# Side-chain swaps in a nanobody against a HicB family antitoxin

This site on a bacterial type II toxin-antitoxin HicB family antitoxin posed a mixed chemical problem. Its helices, strands and loops set aromatic and aliphatic side chains among many acidic groups and a few arginines, so a binder had to cover greasy surface while accommodating nearby charges. Every structure and binding outcome below was computed, and none was measured.

Target sequence: MKQPVQTSLKEGVNFIKLNRLPNKKLLSPLDAIVEPDDDGYIARTTDLPLYSFGDDIVEAVDSLKHEIESLYNDLMENDEFTEDWLRIKSFLKERITDFP

Starting nanobody: QVKLEESGGGLVQAGGSLRLSCAASGRYFGMYDMGWFRQTPGKERELVAAIDGLGRDTHYADSVKGRFTISRDNAKSTVYLQMNSLKPEDTAVYYCAARLGDSDYGYWGPGTQVTVSS

Modelled complex:
Amino acid sequence: MKQPVQTSLKEGVNFIKLNRLPNKKLLSPLDAIVEPDDDGYIARTTDLPLYSFGDDIVEAVDSLKHEIESLYNDLMENDEFTEDWLRIKSFLKERITDFP
Amino acid sequence: QVKLEESGGGLVQAGGSLRLSCAASGRYFGMYDMGWFRQTPGKERELVAAIDGLGRDTHYADSVKGRFTISRDNAKSTVYLQMNSLKPEDTAVYYCAARLGDSDYGYWGPGTQVTVSS
Repeated sequence: MKQPVQTSLKEGVNFIKLNRLPNKKLLSPLDAIVEPDDDGYIARTTDLPLYSFGDDIVEAVDSLKHEIESLYNDLMENDEFTEDWLRIKSFLKERITDFP
Repeated sequence: QVKLEESGGGLVQAGGSLRLSCAASGRYFGMYDMGWFRQTPGKERELVAAIDGLGRDTHYADSVKGRFTISRDNAKSTVYLQMNSLKPEDTAVYYCAARLGDSDYGYWGPGTQVTVSS
């Protein structure tokens, strides 16, 4: 009775914790959701409105991790942001450091 | 931090159509939920349509449901409002707005006038 669709090939919503980042140290886990999206998967953080896509779960999660690091780098450049962005900066600053 | 600018407003006859565009500049457009608001003189701004950062969830005011469609193109950092079957009551200044997460809308364009003649 399996459906080749697929799916679209993809099933279910998975709640996961990100325990490490590819190039930075993660001081506490980040919560994420991975779910099917027509042609692949979407991964998104639950505490931030960040998301990314991949052909499979691993790609989507890896891409999300890189987006998190890119955002971290941009926000750590200075404090010239609105209050809502400064809250995001504080959230990341508590959880990520450049020194593994 | 996003900056917003609307275009596509103007004068149109009742029953006509207009498409408003809102160009966003700045990074991380996909992190913002977007909305279209409208305001007539002496009245409060009202939410007309809203769309989440992914473009998956939309909401419409009852007065425009079935006639207006919000959409976004994150690759072009643009949100749209397709307005069909326009009525004189739709005459207003239309504002594009953005919010980050569950906050109130904190980023606003200057607005574009839509005038629907009977």

Numbering runs sequentially along each chain, with no antibody scheme. Each step altered the current lead, initially the starting nanobody, and was compared with it.

## Step 1: leucine in place of Tyr28, proline in place of Leu54

The binder's Tyr28, in CDR1, lay against target Leu71, Asp74 and Trp85 and hydrogen-bonded to Asp74. Its Leu54, in CDR2, touched target Ile42 and Tyr51. Owing to these swaps, the predicted complex weakened sharply. No reliable pose emerged, and the two effects could not be separated.

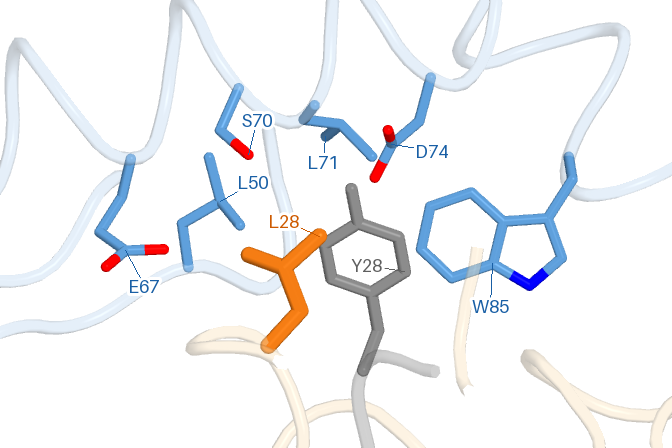
Leucine in place of Tyr28 near target Leu71, Asp74 and Trp85, with the old side chain gray, the new one orange and target residues blue. These views use one predicted model apiece and draw its polar contacts as dashes; some don't hold up in repeat predictions, and the text doesn't count them.

## Step 2: glutamine in place of Tyr28

The binder was changed at the same tyrosine alone. What followed for predicted binding was severe impairment, with no dependable placement. Glutamine can hydrogen-bond, but probably could not replace the ring against target Leu71 and Trp85.

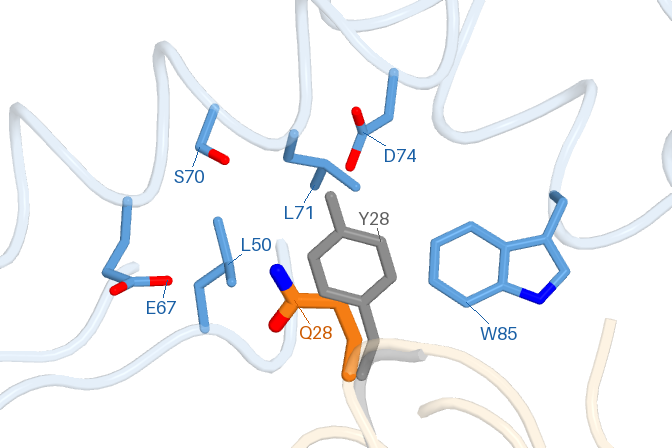
Glutamine in place of Tyr28, overlaid on the lead's pose near target Leu71, Asp74 and Trp85.

## Step 3: aspartate in place of Gly53

Gly53, in CDR2, grazed target Tyr51. Following the swap, the complex showed greatly impaired binding in the prediction. Its arrangement was uncertain, perhaps because a charged side chain had no room there.

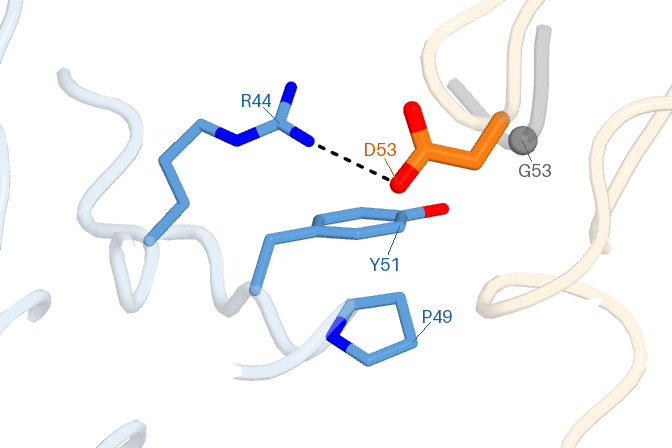
Aspartate in place of Gly53, near target Arg44, Pro49 and Tyr51.

## Step 4: serine in place of Gly106

Gly106, in CDR3, had no consistent target contact. Serine here left predicted binding about as it was. It brushed target Asp84, and binder Arg56 gained a salt bridge to target Asp37, without evident benefit. The swap was not kept.

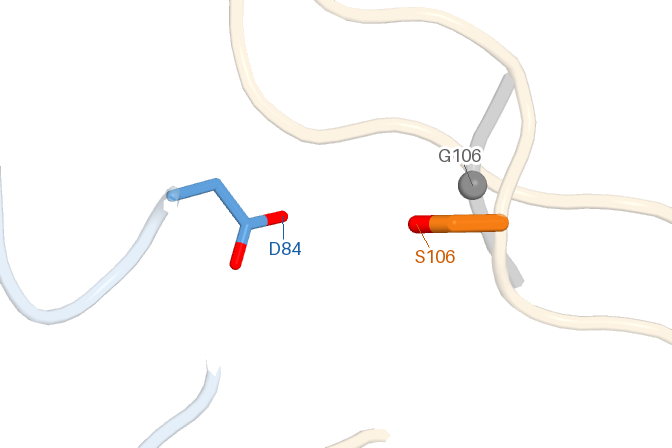
Serine in place of Gly106, near target Asp84.

## Step 5: phenylalanine in place of Leu100

Leu100, in CDR3, rested against target Asp84, Trp85 and Ile88. The phenylalanine variant was predicted to be far less able to bind. It found no trustworthy pose, suggesting that the ring was too bulky beside this helix.

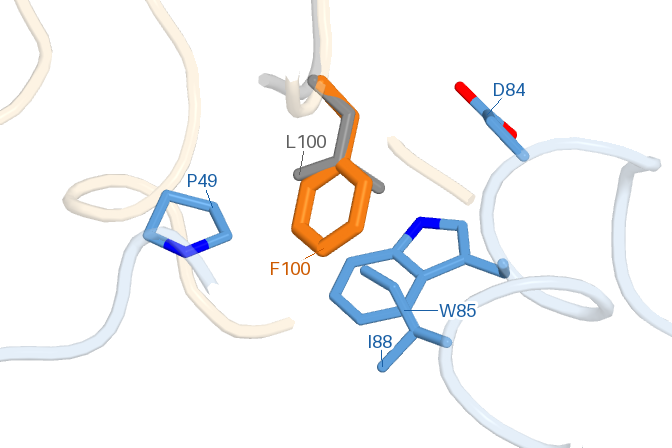
Phenylalanine in place of Leu100, overlaid on the lead's pose near target Asp84, Trp85 and Ile88.

## Step 6: valine in place of Tyr32, histidine in place of Tyr107

Tyr32, in CDR1, touched and hydrogen-bonded to target Trp85. Tyr107, in CDR3, hydrogen-bonded to target Thr82 and Asp84 and leaned on the latter. In this model, the pair appeared to leave the binder much worse at binding. The pose was unresolved, and either loss could have been responsible.

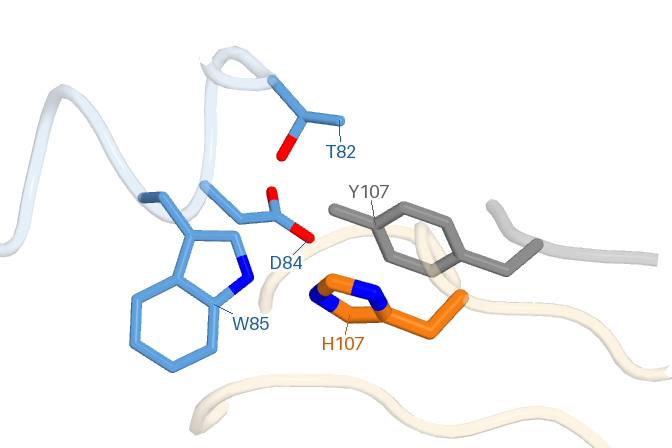
Histidine in place of Tyr107, near target Thr82, Asp84 and Trp85.

## Step 7: serine in place of Arg27

Arg27, in CDR1, formed a salt bridge with target Asp74. Owing to the swap, the modelled complex weakened greatly and lacked a clear geometry. Short, neutral serine presumably could not replace the charge pairing.

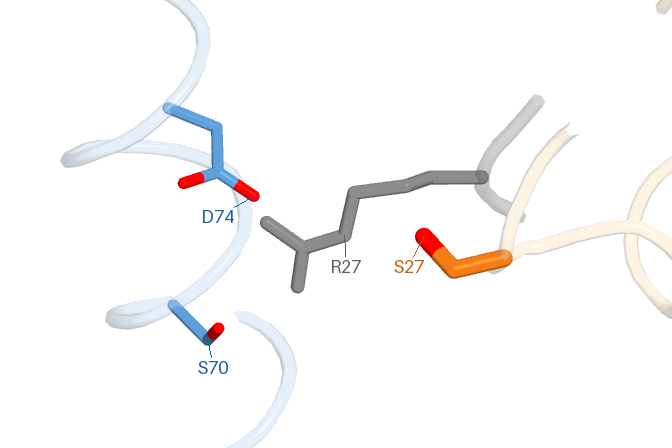
Serine in place of Arg27, overlaid on the lead's pose near target Ser70 and Asp74.

## Step 8: glutamate in place of Tyr32

The binder was changed at Tyr32, a partner of target Trp85. What followed was a large impairment of computed binding, with no credible pose. A flexible acid was probably a poor substitute for a ring against the indole.

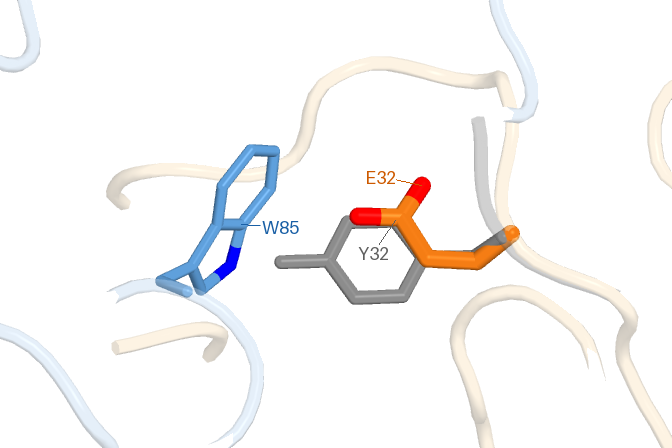
Glutamate in place of Tyr32, overlaid on the lead's pose beside target Trp85.

## Step 9: tryptophan in place of Leu100

This swap returned to the leucine touching target Asp84, Trp85 and Ile88. Following it, the complex showed heavily impaired predicted binding. As with phenylalanine, the binder could not be placed reliably, which again suggested crowding.

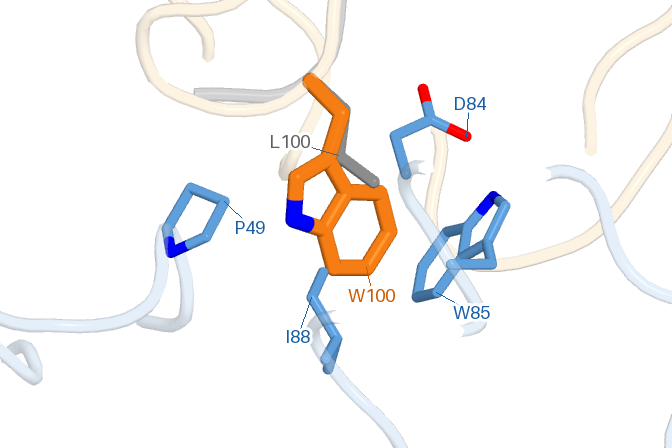
Tryptophan in place of Leu100, overlaid on the lead's pose near target Asp84, Trp85 and Ile88.

## Step 10: phenylalanine in place of Leu54

Leu54 lay on the target's strand residues Ile42 and Tyr51. Phenylalanine here weakened predicted binding. It kept both contacts and added target Phe53, so the contacts did not explain the decline. The starting nanobody remained the current lead.

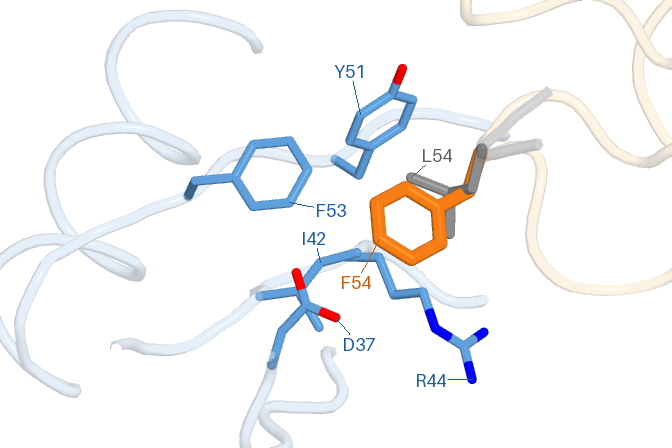
Phenylalanine in place of Leu54, near target Ile42, Tyr51 and Phe53.

## Step 11: aspartate in place of Gly30, histidine in place of Arg56

Gly30, in CDR1, skimmed target Pro49 and Tyr51. Arg56, in CDR2, formed a salt bridge with target Glu35 while sitting near the like-charged target Arg44. The double variant was expected to be far less able to bind, and its pose was indeterminate. Crowding at binder position 30 or loss of the salt bridge might have contributed.

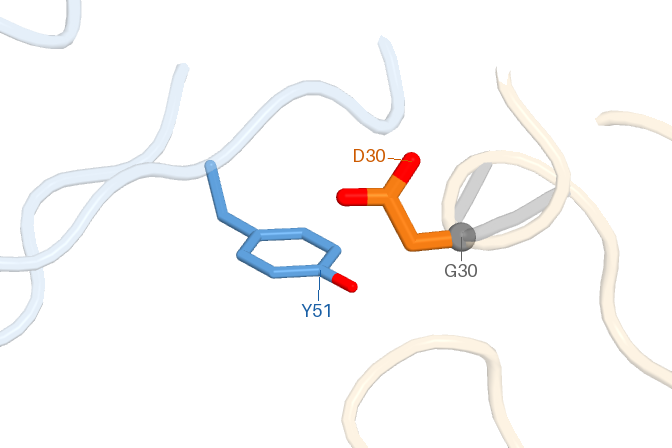
Aspartate in place of Gly30, overlaid on the lead's pose near target Tyr51.

## Step 12: methionine in place of Gly101

Gly101, in CDR3, made only glancing contact with target Pro49. In this model, methionine appeared to leave the binder better at binding. It settled against target Pro49 and Ile88, probably covering nonpolar surface that glycine had left open. This variant became the current lead.

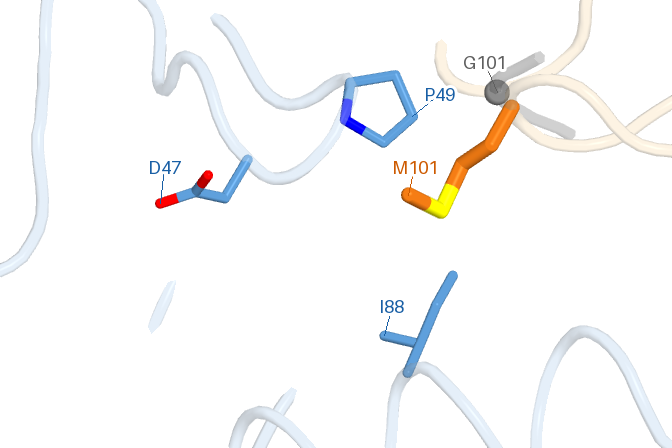
Methionine in place of Gly101, near target Asp47, Pro49 and Ile88.

## Step 13: proline in place of Leu54, aspartate in place of Ser103

Leu54 still touched target Ile42 and Tyr51, while Ser103, in CDR3, just reached target Arg87. Owing to these swaps, the predicted complex strengthened, and both were carried forward.

Pro54 kept the leucine's contacts, and Asp103 formed a salt bridge with target Arg87 despite lying near target Asp84. Binder Gly30 and Gly53 gained backbone hydrogen bonds to target Tyr51, and binder Leu100 reached target Pro49. A stiffer CDR2, the new charge pair or both may have helped. Proline's acceptance here pointed to the Tyr28 swap as the likelier problem in step 1.

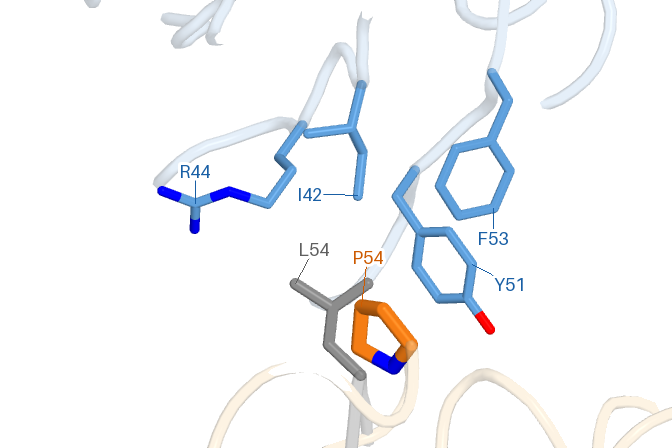
Proline in place of Leu54, near target Ile42, Arg44 and Tyr51.

## Step 14: valine in place of Tyr32, valine in place of Gly53

The binder was changed at Tyr32, which met target Trp85, and Gly53, whose backbone now bonded to target Tyr51. What followed for predicted binding was major impairment, without a convincing pose. Both positions had already resisted other swaps, so neither could be singled out.

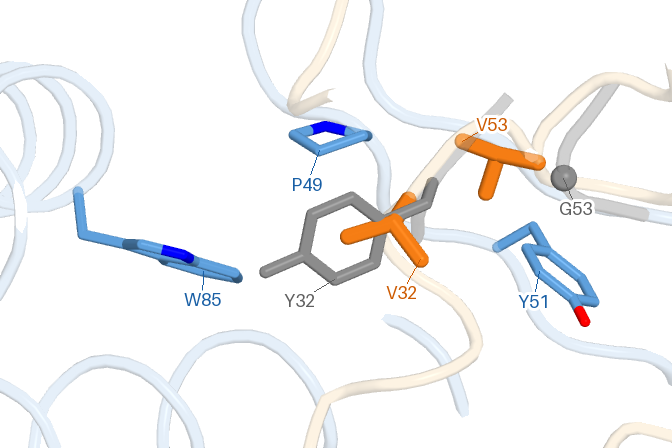
Valines in place of Tyr32 and Gly53, near target Pro49, Tyr51 and Trp85.

## Step 15: valine in place of Leu100

Leu100 now contacted target Pro49, Asp84, Trp85 and Ile88. Following the swap, the complex showed improved predicted binding, and the variant became the current lead.

Val100 kept all those contacts except Ile88. Binder Met101 reached target Asp47, and binder Asp52 formed a salt bridge with target Arg44, although binder Arg56 also lay near that arginine. Binder Tyr28 lost its packing and hydrogen bond with target Asp74, and binder Gln1 lost its bond to the backbone of target Glu80. The smaller side chain may have let the loops seat better, consistent with the poor showing of both aromatics.

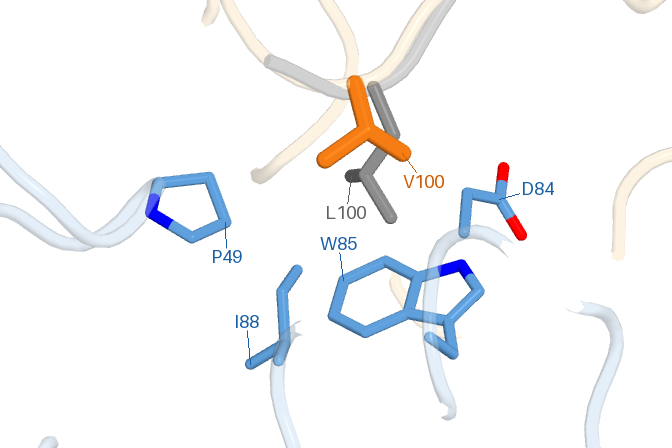
Valine in place of Leu100, near target Pro49, Asp84, Trp85 and Ile88.

## Step 16: isoleucine in place of Arg27

Arg27 still paired with target Asp74. Isoleucine here greatly weakened computed binding and left the placement in doubt. A hydrophobic replacement had fared as poorly as serine, suggesting that the charge mattered.

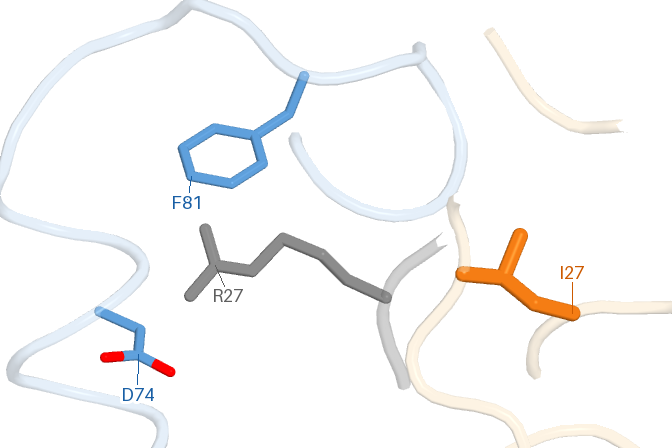
Isoleucine in place of Arg27, overlaid on the lead's pose near target Asp74 and Phe81.

## Step 17: glutamate in place of Asp103, leucine in place of Tyr107

Asp103 paired with target Arg87 near target Asp84, and Tyr107 hydrogen-bonded to target Thr82 and Asp84. This variant was predicted to be much less able to bind. Glu103 preserved the charge contacts, but Leu107 made no lasting contact, and binder Gln1 lost its bond to the backbone of target Thr82. Losing the tyrosine was the likelier cause, though it was never tested alone.

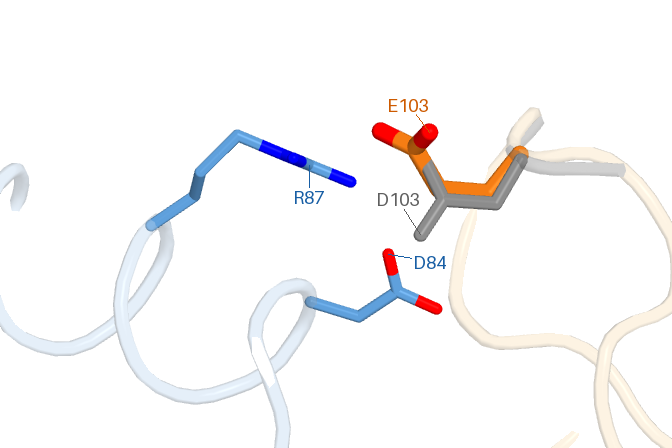
Glutamate in place of Asp103, near target Asp84 and Arg87.

## Step 18: leucine in place of Tyr32

Tyr32 still touched and hydrogen-bonded to target Trp85. In this model, leucine appeared to leave the binder far worse at binding, with no well-defined pose. Neither a greasy chain nor glutamate had sufficed, implying a need for tyrosine's ring, its hydroxyl or both.

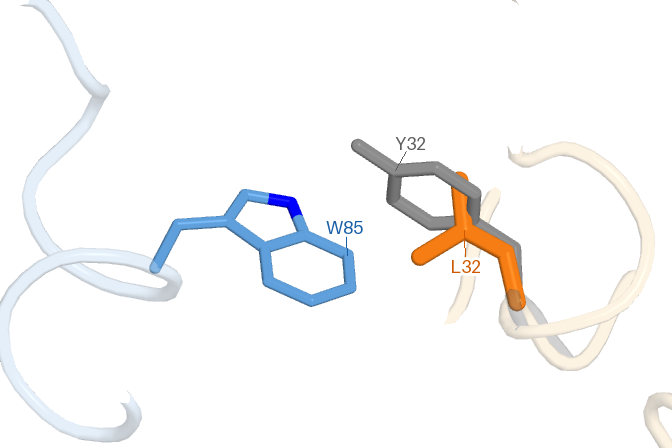
Leucine in place of Tyr32, overlaid on the lead's pose beside target Trp85.

## What the predictions favored

The best design was the lead from step 15, carrying Pro54, Val100, Met101 and Asp103. Its interface was confidently modelled, and its predicted binding was far better than the starting nanobody's.

Final nanobody: QVKLEESGGGLVQAGGSLRLSCAASGRYFGMYDMGWFRQTPGKERELVAAIDGPGRDTHYADSVKGRFTISRDNAKSTVYLQMNSLKPEDTAVYYCAARVMDDDYGYWGPGTQVTVSS

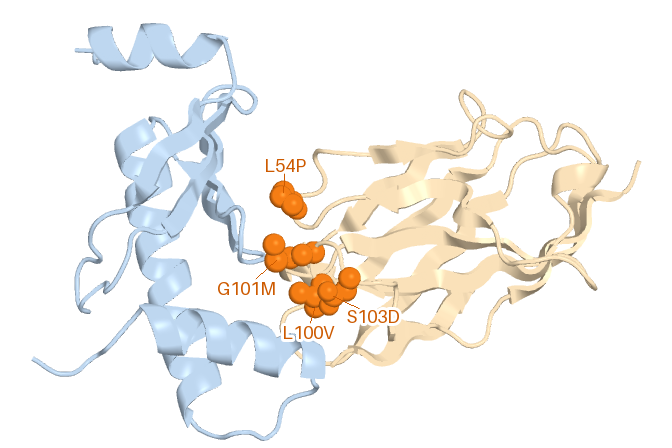
The final complex, with the target pale blue, the binder pale orange and side chains that differ from the start as orange spheres.

Target Trp85 was a hub, contacted by binder Gln1, Tyr28, Met31, Tyr32 and Val100. The predictions favored tyrosines at binder positions 28 and 32, and probably at 107, facing target Thr82 and Asp84. Around target Pro49, they favored compact valine at binder position 100 and a long nonpolar chain at 101. Beside target Tyr51, the favored arrangement had binder Gly30 and Gly53 bonding through their backbones, with proline at 54.

Charges in the final model paired binder Arg27 with target Asp74, binder Asp52 with target Arg44, binder Arg56 with target Glu35 and Asp37, and binder Asp103 with target Arg87. Only the first was probed by single swaps. The predictions argued against removing that arginine, replacing the CDR1 tyrosines at 28 and 32, putting aromatic bulk at binder positions 54 or 100, or adding a side chain at 53.